Researcher: What is the target, and where does the binder sit? The target is a nitroreductase domain-containing protein from Porphyromonas, possibly one domain of a longer chain. Proteins of this family typically use a flavin cofactor.
Target sequence: MSKDIYTLIRERKSHRKYDPEFEIPDEVLGRIVEAGRLSPSACNGQPWHFVVVKDRELRKSVSDALRTPLAPGMNKFTTDCSAFIVVVQERTNIAAGIGAVIKSTDYSSFDIGIAVGFLTLAAEHEGLGSCIIGWLDKGKLRRLLNVPKGKDIPLVVALGKSNDKLSQRKRKPEQEVISWDTYKKK
The binder is a 70-residue minibinder, and this starting design is the first reference.
Starting sequence: SDESADVLVAELRERVDEVKEWLSDDPELRRDLEDAYQRWAKAVKGMTVSEVFADPELRMEYRNFRGGVW

In silico complex, binder last:
Amino acid sequence: MSKDIYTLIRERKSHRKYDPEFEIPDEVLGRIVEAGRLSPSACNGQPWHFVVVKDRELRKSVSDALRTPLAPGMNKFTTDCSAFIVVVQERTNIAAGIGAVIKSTDYSSFDIGIAVGFLTLAAEHEGLGSCIIGWLDKGKLRRLLNVPKGKDIPLVVALGKSNDKLSQRKRKPEQEVISWDTYKKK
Amino acid sequence: SDESADVLVAELRERVDEVKEWLSDDPELRRDLEDAYQRWAKAVKGMTVSEVFADPELRMEYRNFRGGVW
Repeated sequence: MSKDIYTLIRERKSHRKYDPEFEIPDEVLGRIVEAGRLSPSACNGQPWHFVVVKDRELRKSVSDALRTPLAPGMNKFTTDCSAFIVVVQERTNIAAGIGAVIKSTDYSSFDIGIAVGFLTLAAEHEGLGSCIIGWLDKGKLRRLLNVPKGKDIPLVVALGKSNDKLSQRKRKPEQEVISWDTYKKK
Repeated sequence: SDESADVLVAELRERVDEVKEWLSDDPELRRDLEDAYQRWAKAVKGMTVSEVFADPELRMEYRNFRGGVW
């Protein structure tokens, strides 16, 4: 029963162990990235560009860019992933006056978070695992993927067939993060 | 500000400890994260905050500690 949304939410986690032999069909990758493209955004600004990396040699290079000089052990598991969705942050066309008022709030970051959330749920629905990766070398990724210097790459989503059996669902108690009617913290 | 980088080291110690607590059932990732922290802390020893942020690689690693693990 992989179609119930609440089951998908319970099953989704950061998967960090993958089958290196598995290849994701193009149509599956297409459905997953489409889920992100259809997510809502402030003023319908859609401040993203998804670079879907499936090429065997290119994804090896992307994986190398998720490891950094002082942290060579971080993200080693990505060498076994079948694809990456590299999220490029685009600028929105918010009018200058509105943009000046909103500068203290980065709606693009909210929009990308929603899109990435949709990507990870869609991956789970397809029977795949995913991991959101913020530990990365932006300069290497821009150069590798021909992304202009002025554009940010906040996150990468790694995808593959997971064989990760670790349970990593730790959550604060409900009363610490949920209030009814008014703000109340235990 | 020309404060010692020790303030950044202390900040990241706290951040890393929080993340490691949430990763309690993943000893390999906890070890990798701790090793990365120790290498970064050593690399910035004796530097100022301004000097750390002027170095693209040290700045990148600092940012990665603040929000790189999901």

Modeller: The target site has three parts: a loop from Thr68 to Met74, a patch around Trp135 with Ile132 and Leu155 nearby, and a basic rim including Arg16, Arg169 and Lys170. The structures and outcomes discussed here all come from a prediction model, not from laboratory measurement.

Researcher: Start with helix 2 of the binder. What does the mutant Leu33Met/Ala36Tyr do?

Modeller: It is predicted to weaken binding greatly, so the reference stays. In the reference, Leu33 rests against the target's Met74 and Trp135, and Ala36 against Ala71 and Trp135. Met33 almost loses its contacts. Tyr36 reaches Pro72, Gly73 and Met74 and hydrogen-bonds to the loop backbone, but leaves Trp135. Tyrosine is probably too bulky for a spot that holds alanine.

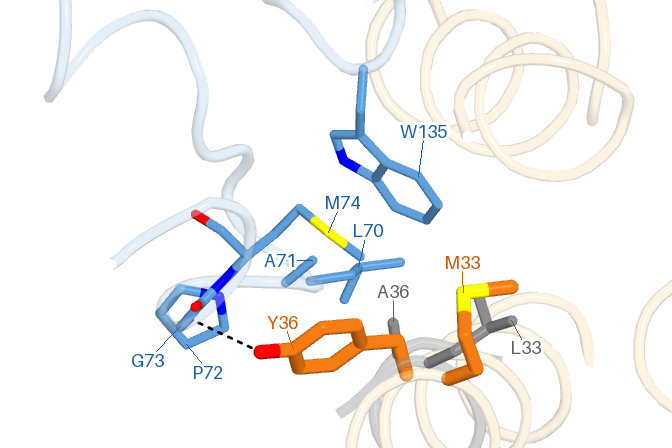
Close-up of Leu33Met and Ala36Tyr, with the old side chains in gray, the new ones in orange and target residues including Leu70, Met74 and Trp135 in blue. The close-ups each come from a single predicted structure, whose polar contacts are dashed; the discussion ignores those that don't recur across predictions.

Researcher: And Asn64Leu/Trp70Phe, near the binder's C-terminus?

Modeller: This mutant is much less likely to bind, by the model, and is dropped. In the reference, Asn64 on helix 4 touches the target's Trp135 and its side chain hydrogen-bonds to the backbone of Leu136. Trp70, in the tail, lies against Ile132 and Leu155. The mutant has no reliable predicted placement, so its new contacts can't be read. Leucine cannot make asparagine's side-chain hydrogen bond, which may contribute.

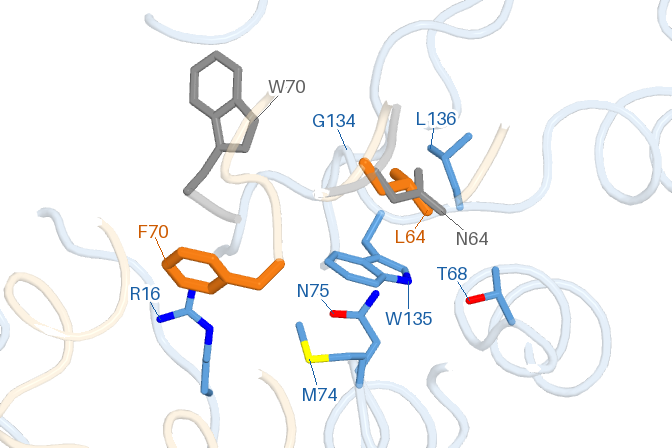
Close-up of Asn64Leu and Trp70Phe, laid onto the earlier design's pose, with target residues including Trp135 and Leu136.

Researcher: What about Leu29Glu/Phe65Tyr, on helices 2 and 4?

Modeller: Predicted affinity falls sharply, and the reference is kept. Leu29 sits against the target's Arg16 and Met74, and Phe65 against Trp135. Again the model gives no dependable pose for the mutant. One inference is that a charged glutamate suits the nonpolar Met74 poorly, but the two mutations can't be separated.

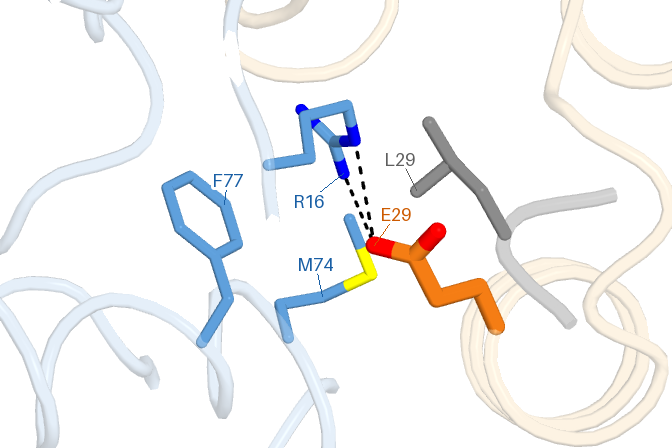
Close-up of Leu29Glu with the target's Arg16, Met74 and Phe77.

Researcher: Next is Glu57Val/Trp70Tyr, on helix 4 and in the tail.

Modeller: It outperforms the reference in silico and replaces it. Val57 still meets the target's Pro69. Tyr70 still lies against Ile132 and Leu155, while its backbone keeps the hydrogen bonds to Ser14 and Arg16. With the contacts unchanged, they don't explain the gain. Perhaps valine simply suits nonpolar Pro69 better than a charged glutamate does.

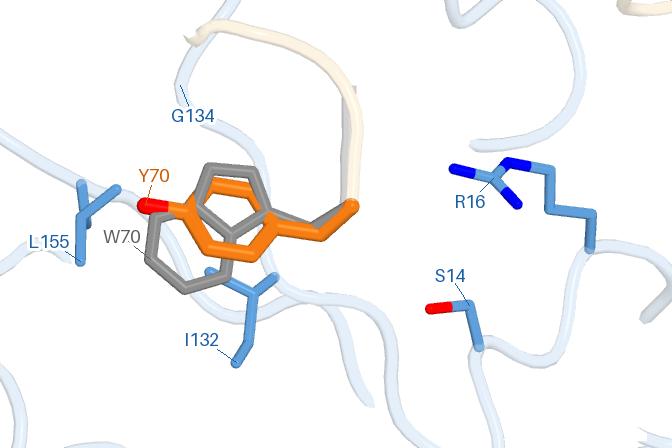
Close-up of Trp70Tyr with target residues including Ser14, Arg16, Ile132 and Leu155.

Researcher: With Val57 and Tyr70 in the reference, how does Arg39Glu/Ala43Met/Arg63Gln fare?

Modeller: It is predicted to weaken binding, so it isn't carried forward. On helix 2, Glu39 keeps the target's Leu70 but loses Pro72, and Met43 gains a fuller contact with Leu70. On helix 4, Arg63 had hydrogen-bonded to the backbone of Leu136 and lain along Lys138, despite the like charges. Gln63 has no lasting contact, and that loss may outweigh Met43's gain.

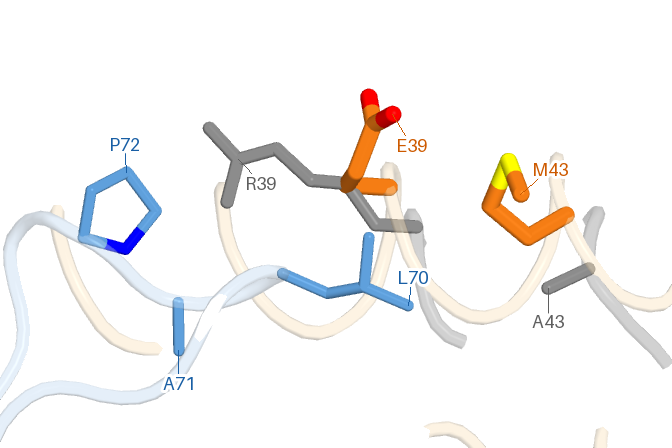
Close-up of Arg39Glu and Ala43Met with the target's Leu70, Ala71 and Pro72.

Researcher: Does Glu61Pro/Arg63Ser, both on helix 4, do any better?

Modeller: No, it underperforms the reference in silico by a wide margin. Glu61's side chain had hydrogen-bonded to the target's Thr68 and to the backbone of Leu70. Pro61 and Ser63 both lose their contacts, and Asn64 loses its hydrogen bond to Leu136. A new salt bridge from Glu28 to the target's Lys17 does not compensate. Proline fits badly inside a helix, a likely part of the problem.

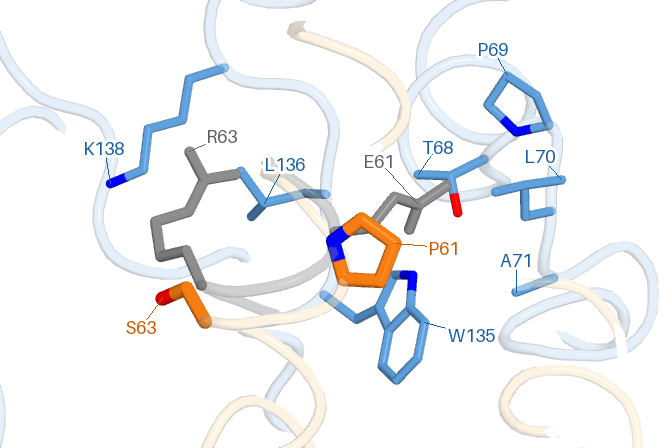
Close-up of Glu61Pro and Arg63Ser with target residues including Thr68, Leu70, Leu136 and Lys138.

Researcher: Now two loop positions: Leu23Tyr/Gly68Arg.

Modeller: Predicted affinity is about level, so the reference stays. Tyr23 touches the target's Arg169, as Leu23 did. Arg68 gains a hydrogen bond to the backbone of Pro154, but gives up one of Gly68's backbone bonds, the one to Gly134, and comes near the like-charged Lys138. These gains and losses may roughly cancel.

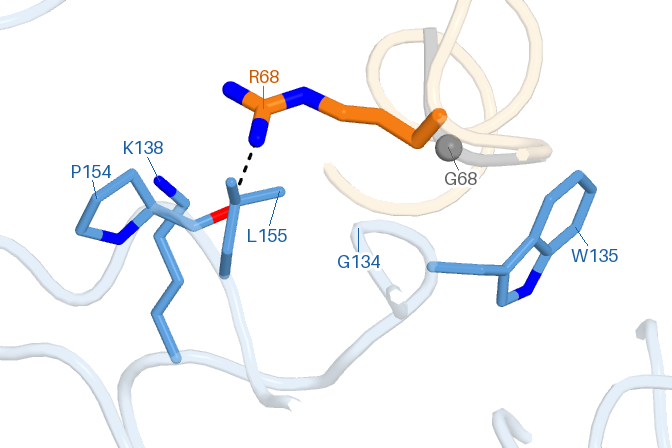
Close-up of Gly68Arg with target residues including Gly134, Trp135, Lys138 and Pro154.

Researcher: What of Trp40Phe/Phe65His, on helices 2 and 4?

Modeller: The mutant is more likely to bind, by the model, and becomes the reference. Phe40 keeps only a marginal contact with the target's Leu70, where Trp40 had a firm one. His65 still lies against Trp135, though the neighbouring Val69 no longer does. Nothing in these contacts accounts for the improvement.

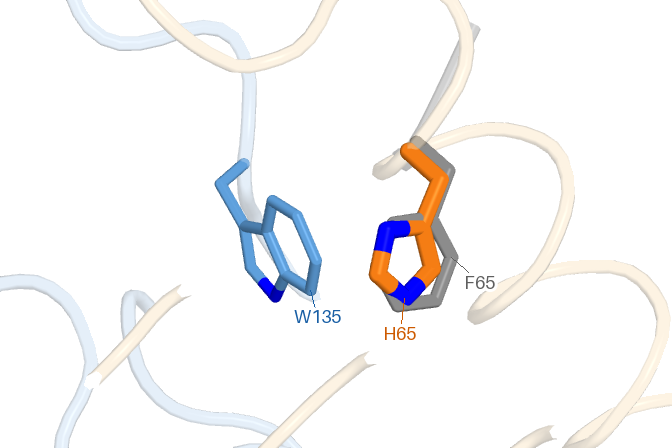
Close-up of Phe65His with the target's Trp135.

Researcher: From that reference, try Leu23Gln/Arg30Ala/Tyr37Phe.

Modeller: This is predicted to strengthen binding, and all three mutations are carried forward. Gln23 now touches the target's Arg169, where Leu23 had no lasting contact. Ala30 and Phe37, on helix 2, touch nothing on the target, as before. Nearby, Asp25 meets Arg169 and Asp26 forms a salt bridge with Arg16. Those opposite charges plausibly help, though no single mutation can be credited.

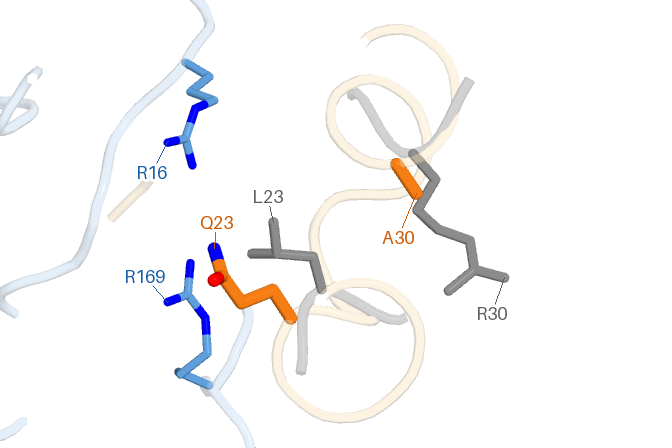
Close-up of Leu23Gln and Arg30Ala with the target's Arg16 and Arg169.

Researcher: How does Asp25Gln/Glu61Tyr compare?

Modeller: It is far less likely to bind, by the model, and is set aside. Tyr61 keeps the hydrogen bonds to the target's Thr68 and Leu70 and adds contact with Ala71. Gln25 swaps its salt bridge with Arg169 for a hydrogen bond to the backbone of Gln168, and Asp26 loses its own with Arg16. The lost charge pairing is a reasonable suspect.

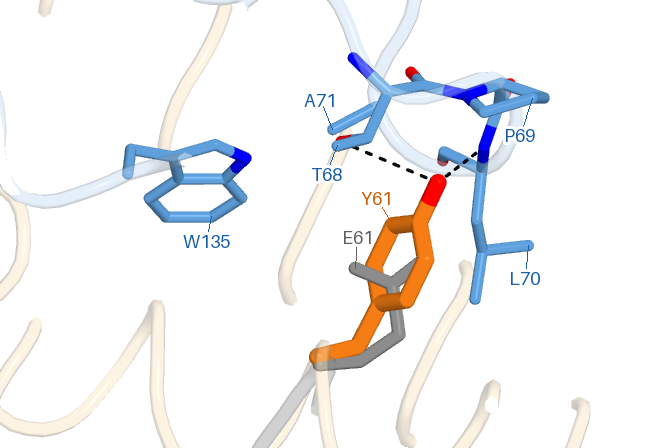
Close-up of Glu61Tyr with target residues including Thr68, Leu70 and Ala71.

Researcher: Then Leu29Ala/Arg39Tyr/His65Pro?

Modeller: Predicted affinity drops heavily, and the reference holds. Before the change, Leu29 makes only slight contact with the target's Arg16 and Met74, Arg39 covers Leu70 and Pro72, and His65 meets Trp135. The mutant's pose is too uncertain to interpret. Proline within helix 4 may be disruptive, but the mutations came together.

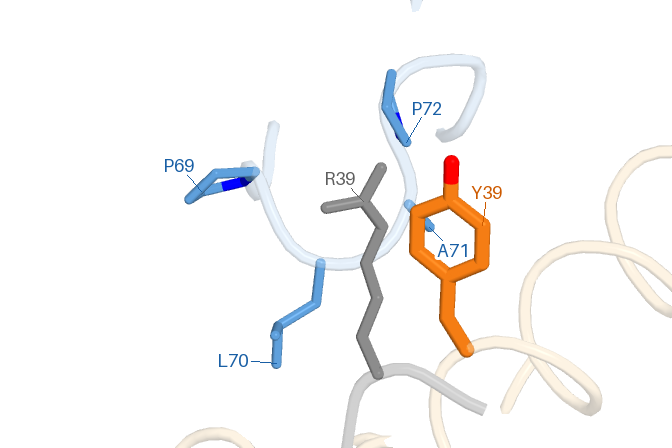
Close-up of Arg39Tyr with the target's Pro69, Leu70, Ala71 and Pro72.

Researcher: And Glu21Tyr/His65Phe, on helices 1 and 4?

Modeller: There is next to no change in predicted binding, so the reference remains. Tyr21 lies against the target's Lys170 but cannot form Glu21's salt bridge with it. Phe65 meets Trp135 just as His65 did. Arg39 also gains a hydrogen bond to the backbone of Leu70, which might offset the lost salt bridge.

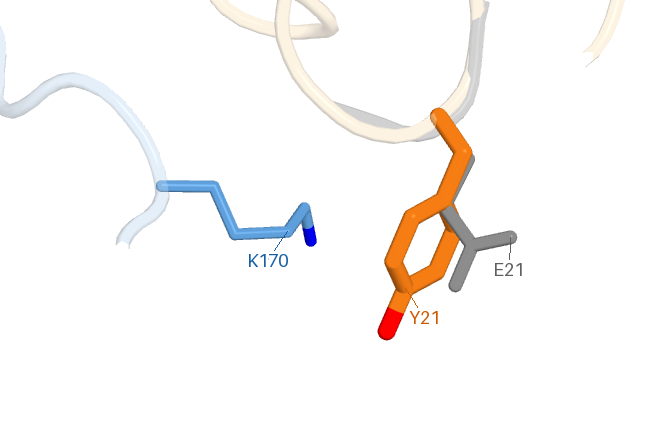
Close-up of Glu21Tyr with the target's Lys170.

Researcher: What happens with Arg39Tyr/Glu61Leu/Tyr70Leu?

Modeller: It underperforms badly in silico and is not kept. Tyr39 loses the target's Pro72. Leu61 still touches the target's Leu70 but has neither of Glu61's hydrogen bonds. In the tail, the binder's new Leu70 keeps Ile132 and loses Leu155. Asp25 also loses its salt bridge with Arg169. Leucine's inability to hydrogen-bond through its side chain at position 61 may matter.

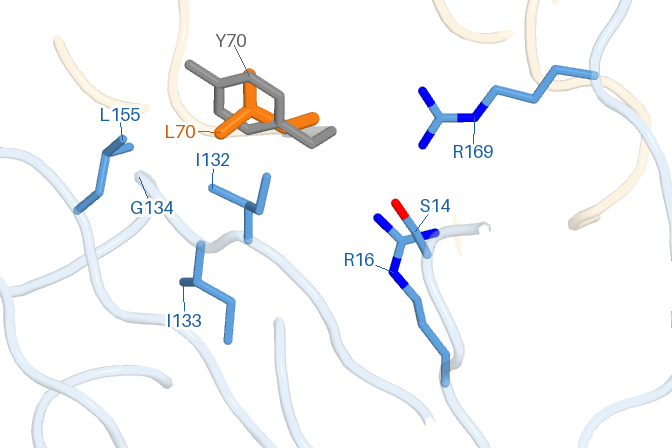
Close-up of Tyr70Leu with target residues including Ser14, Ile132, Leu155 and Arg169.

Researcher: Consider Arg39Tyr/Gly68Thr.

Modeller: This mutant is predicted to weaken binding, and the reference stands. Here Tyr39 keeps both the target's Leu70 and Pro72. Thr68 loses the backbone hydrogen bonds that Gly68 shares with Gly134 and Trp135. That loss is the clearest difference, so it is the likelier cause.

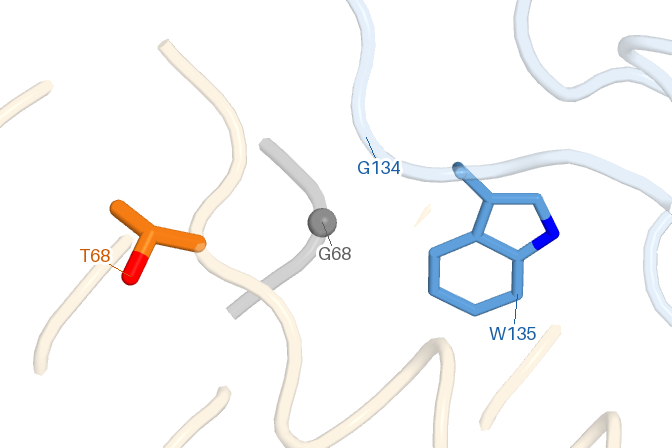
Close-up of Gly68Thr with the target's Gly134 and Trp135.

Researcher: And Gln23Leu/His65Phe/Tyr70Trp?

Modeller: Binding is much less likely, by the model, and the reference is unchanged. Trp70 retains the target's Ile132 and Leu155, and Phe65 retains Trp135. Leu23, however, loses Arg169, and Asp25 loses its salt bridge with that same residue. The weakened hold on Arg169 may explain the fall.

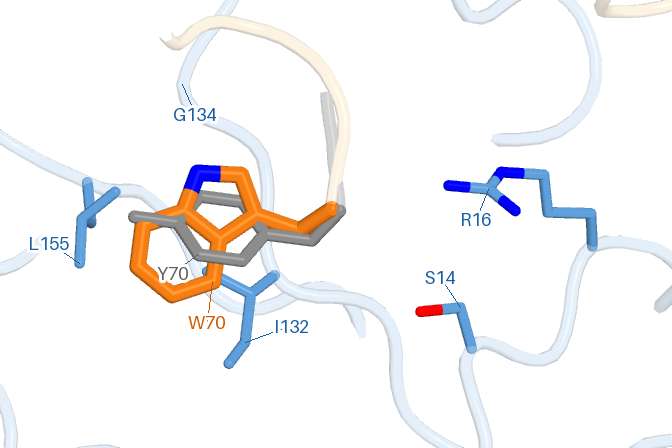
Close-up of Tyr70Trp with target residues including Ser14, Arg16, Ile132 and Leu155.

Researcher: Which design is the overall best, then?

Modeller: It is the reference that took in Leu23Gln/Arg30Ala/Tyr37Phe, on top of Glu57Val/Trp70Tyr and Trp40Phe/Phe65His. It is predicted to bind far more strongly than the starting design.
Final sequence: SDESADVLVAELRERVDEVKEWQSDDPELARDLEDAFQRFAKAVKGMTVSEVFADPVLRMEYRNHRGGVY

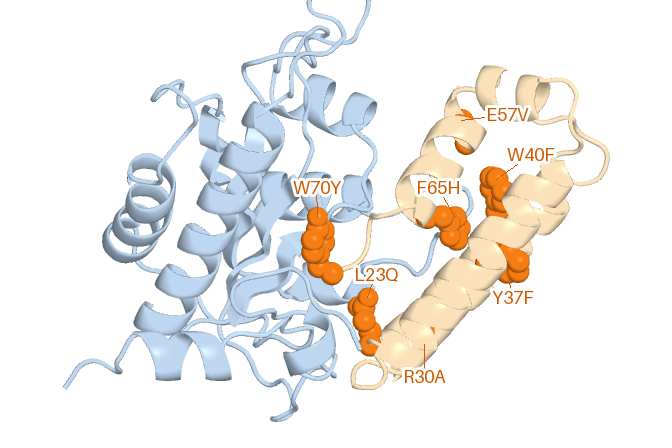
The whole final complex, with the target in pale blue, the binder in pale orange and the side chains that differ from the start as orange spheres.

Researcher: What does this target want from a binder?

Modeller: The predictions favor acids facing the basic rim: Asp25 and Asp26 near Arg16 and Arg169, with Gln23 beside them. Glu21 pairs with Lys170, but tyrosine there costs little in company with His65Phe.

Against the Thr68–Met74 loop, they favor Leu33, a small Ala36, Arg39 and Glu61. Every mutant that changes Arg39 or Glu61 scores lower, though always alongside other mutations. Val57 suits Pro69.

Around Trp135, Asn64 and a flat aromatic ring at 65 look suitable; histidine and phenylalanine both serve. Arg63 seems worth keeping despite Lys138. Gly68 supplies backbone hydrogen bonds, and arginine is tolerated there better than threonine appears to be. At position 70, tyrosine is the favored choice, but its separate benefit is unproven.

What to avoid, with the same caution about combined mutations, is proline within helix 4, bulk at position 36, and loss of the acidic contacts with the rim.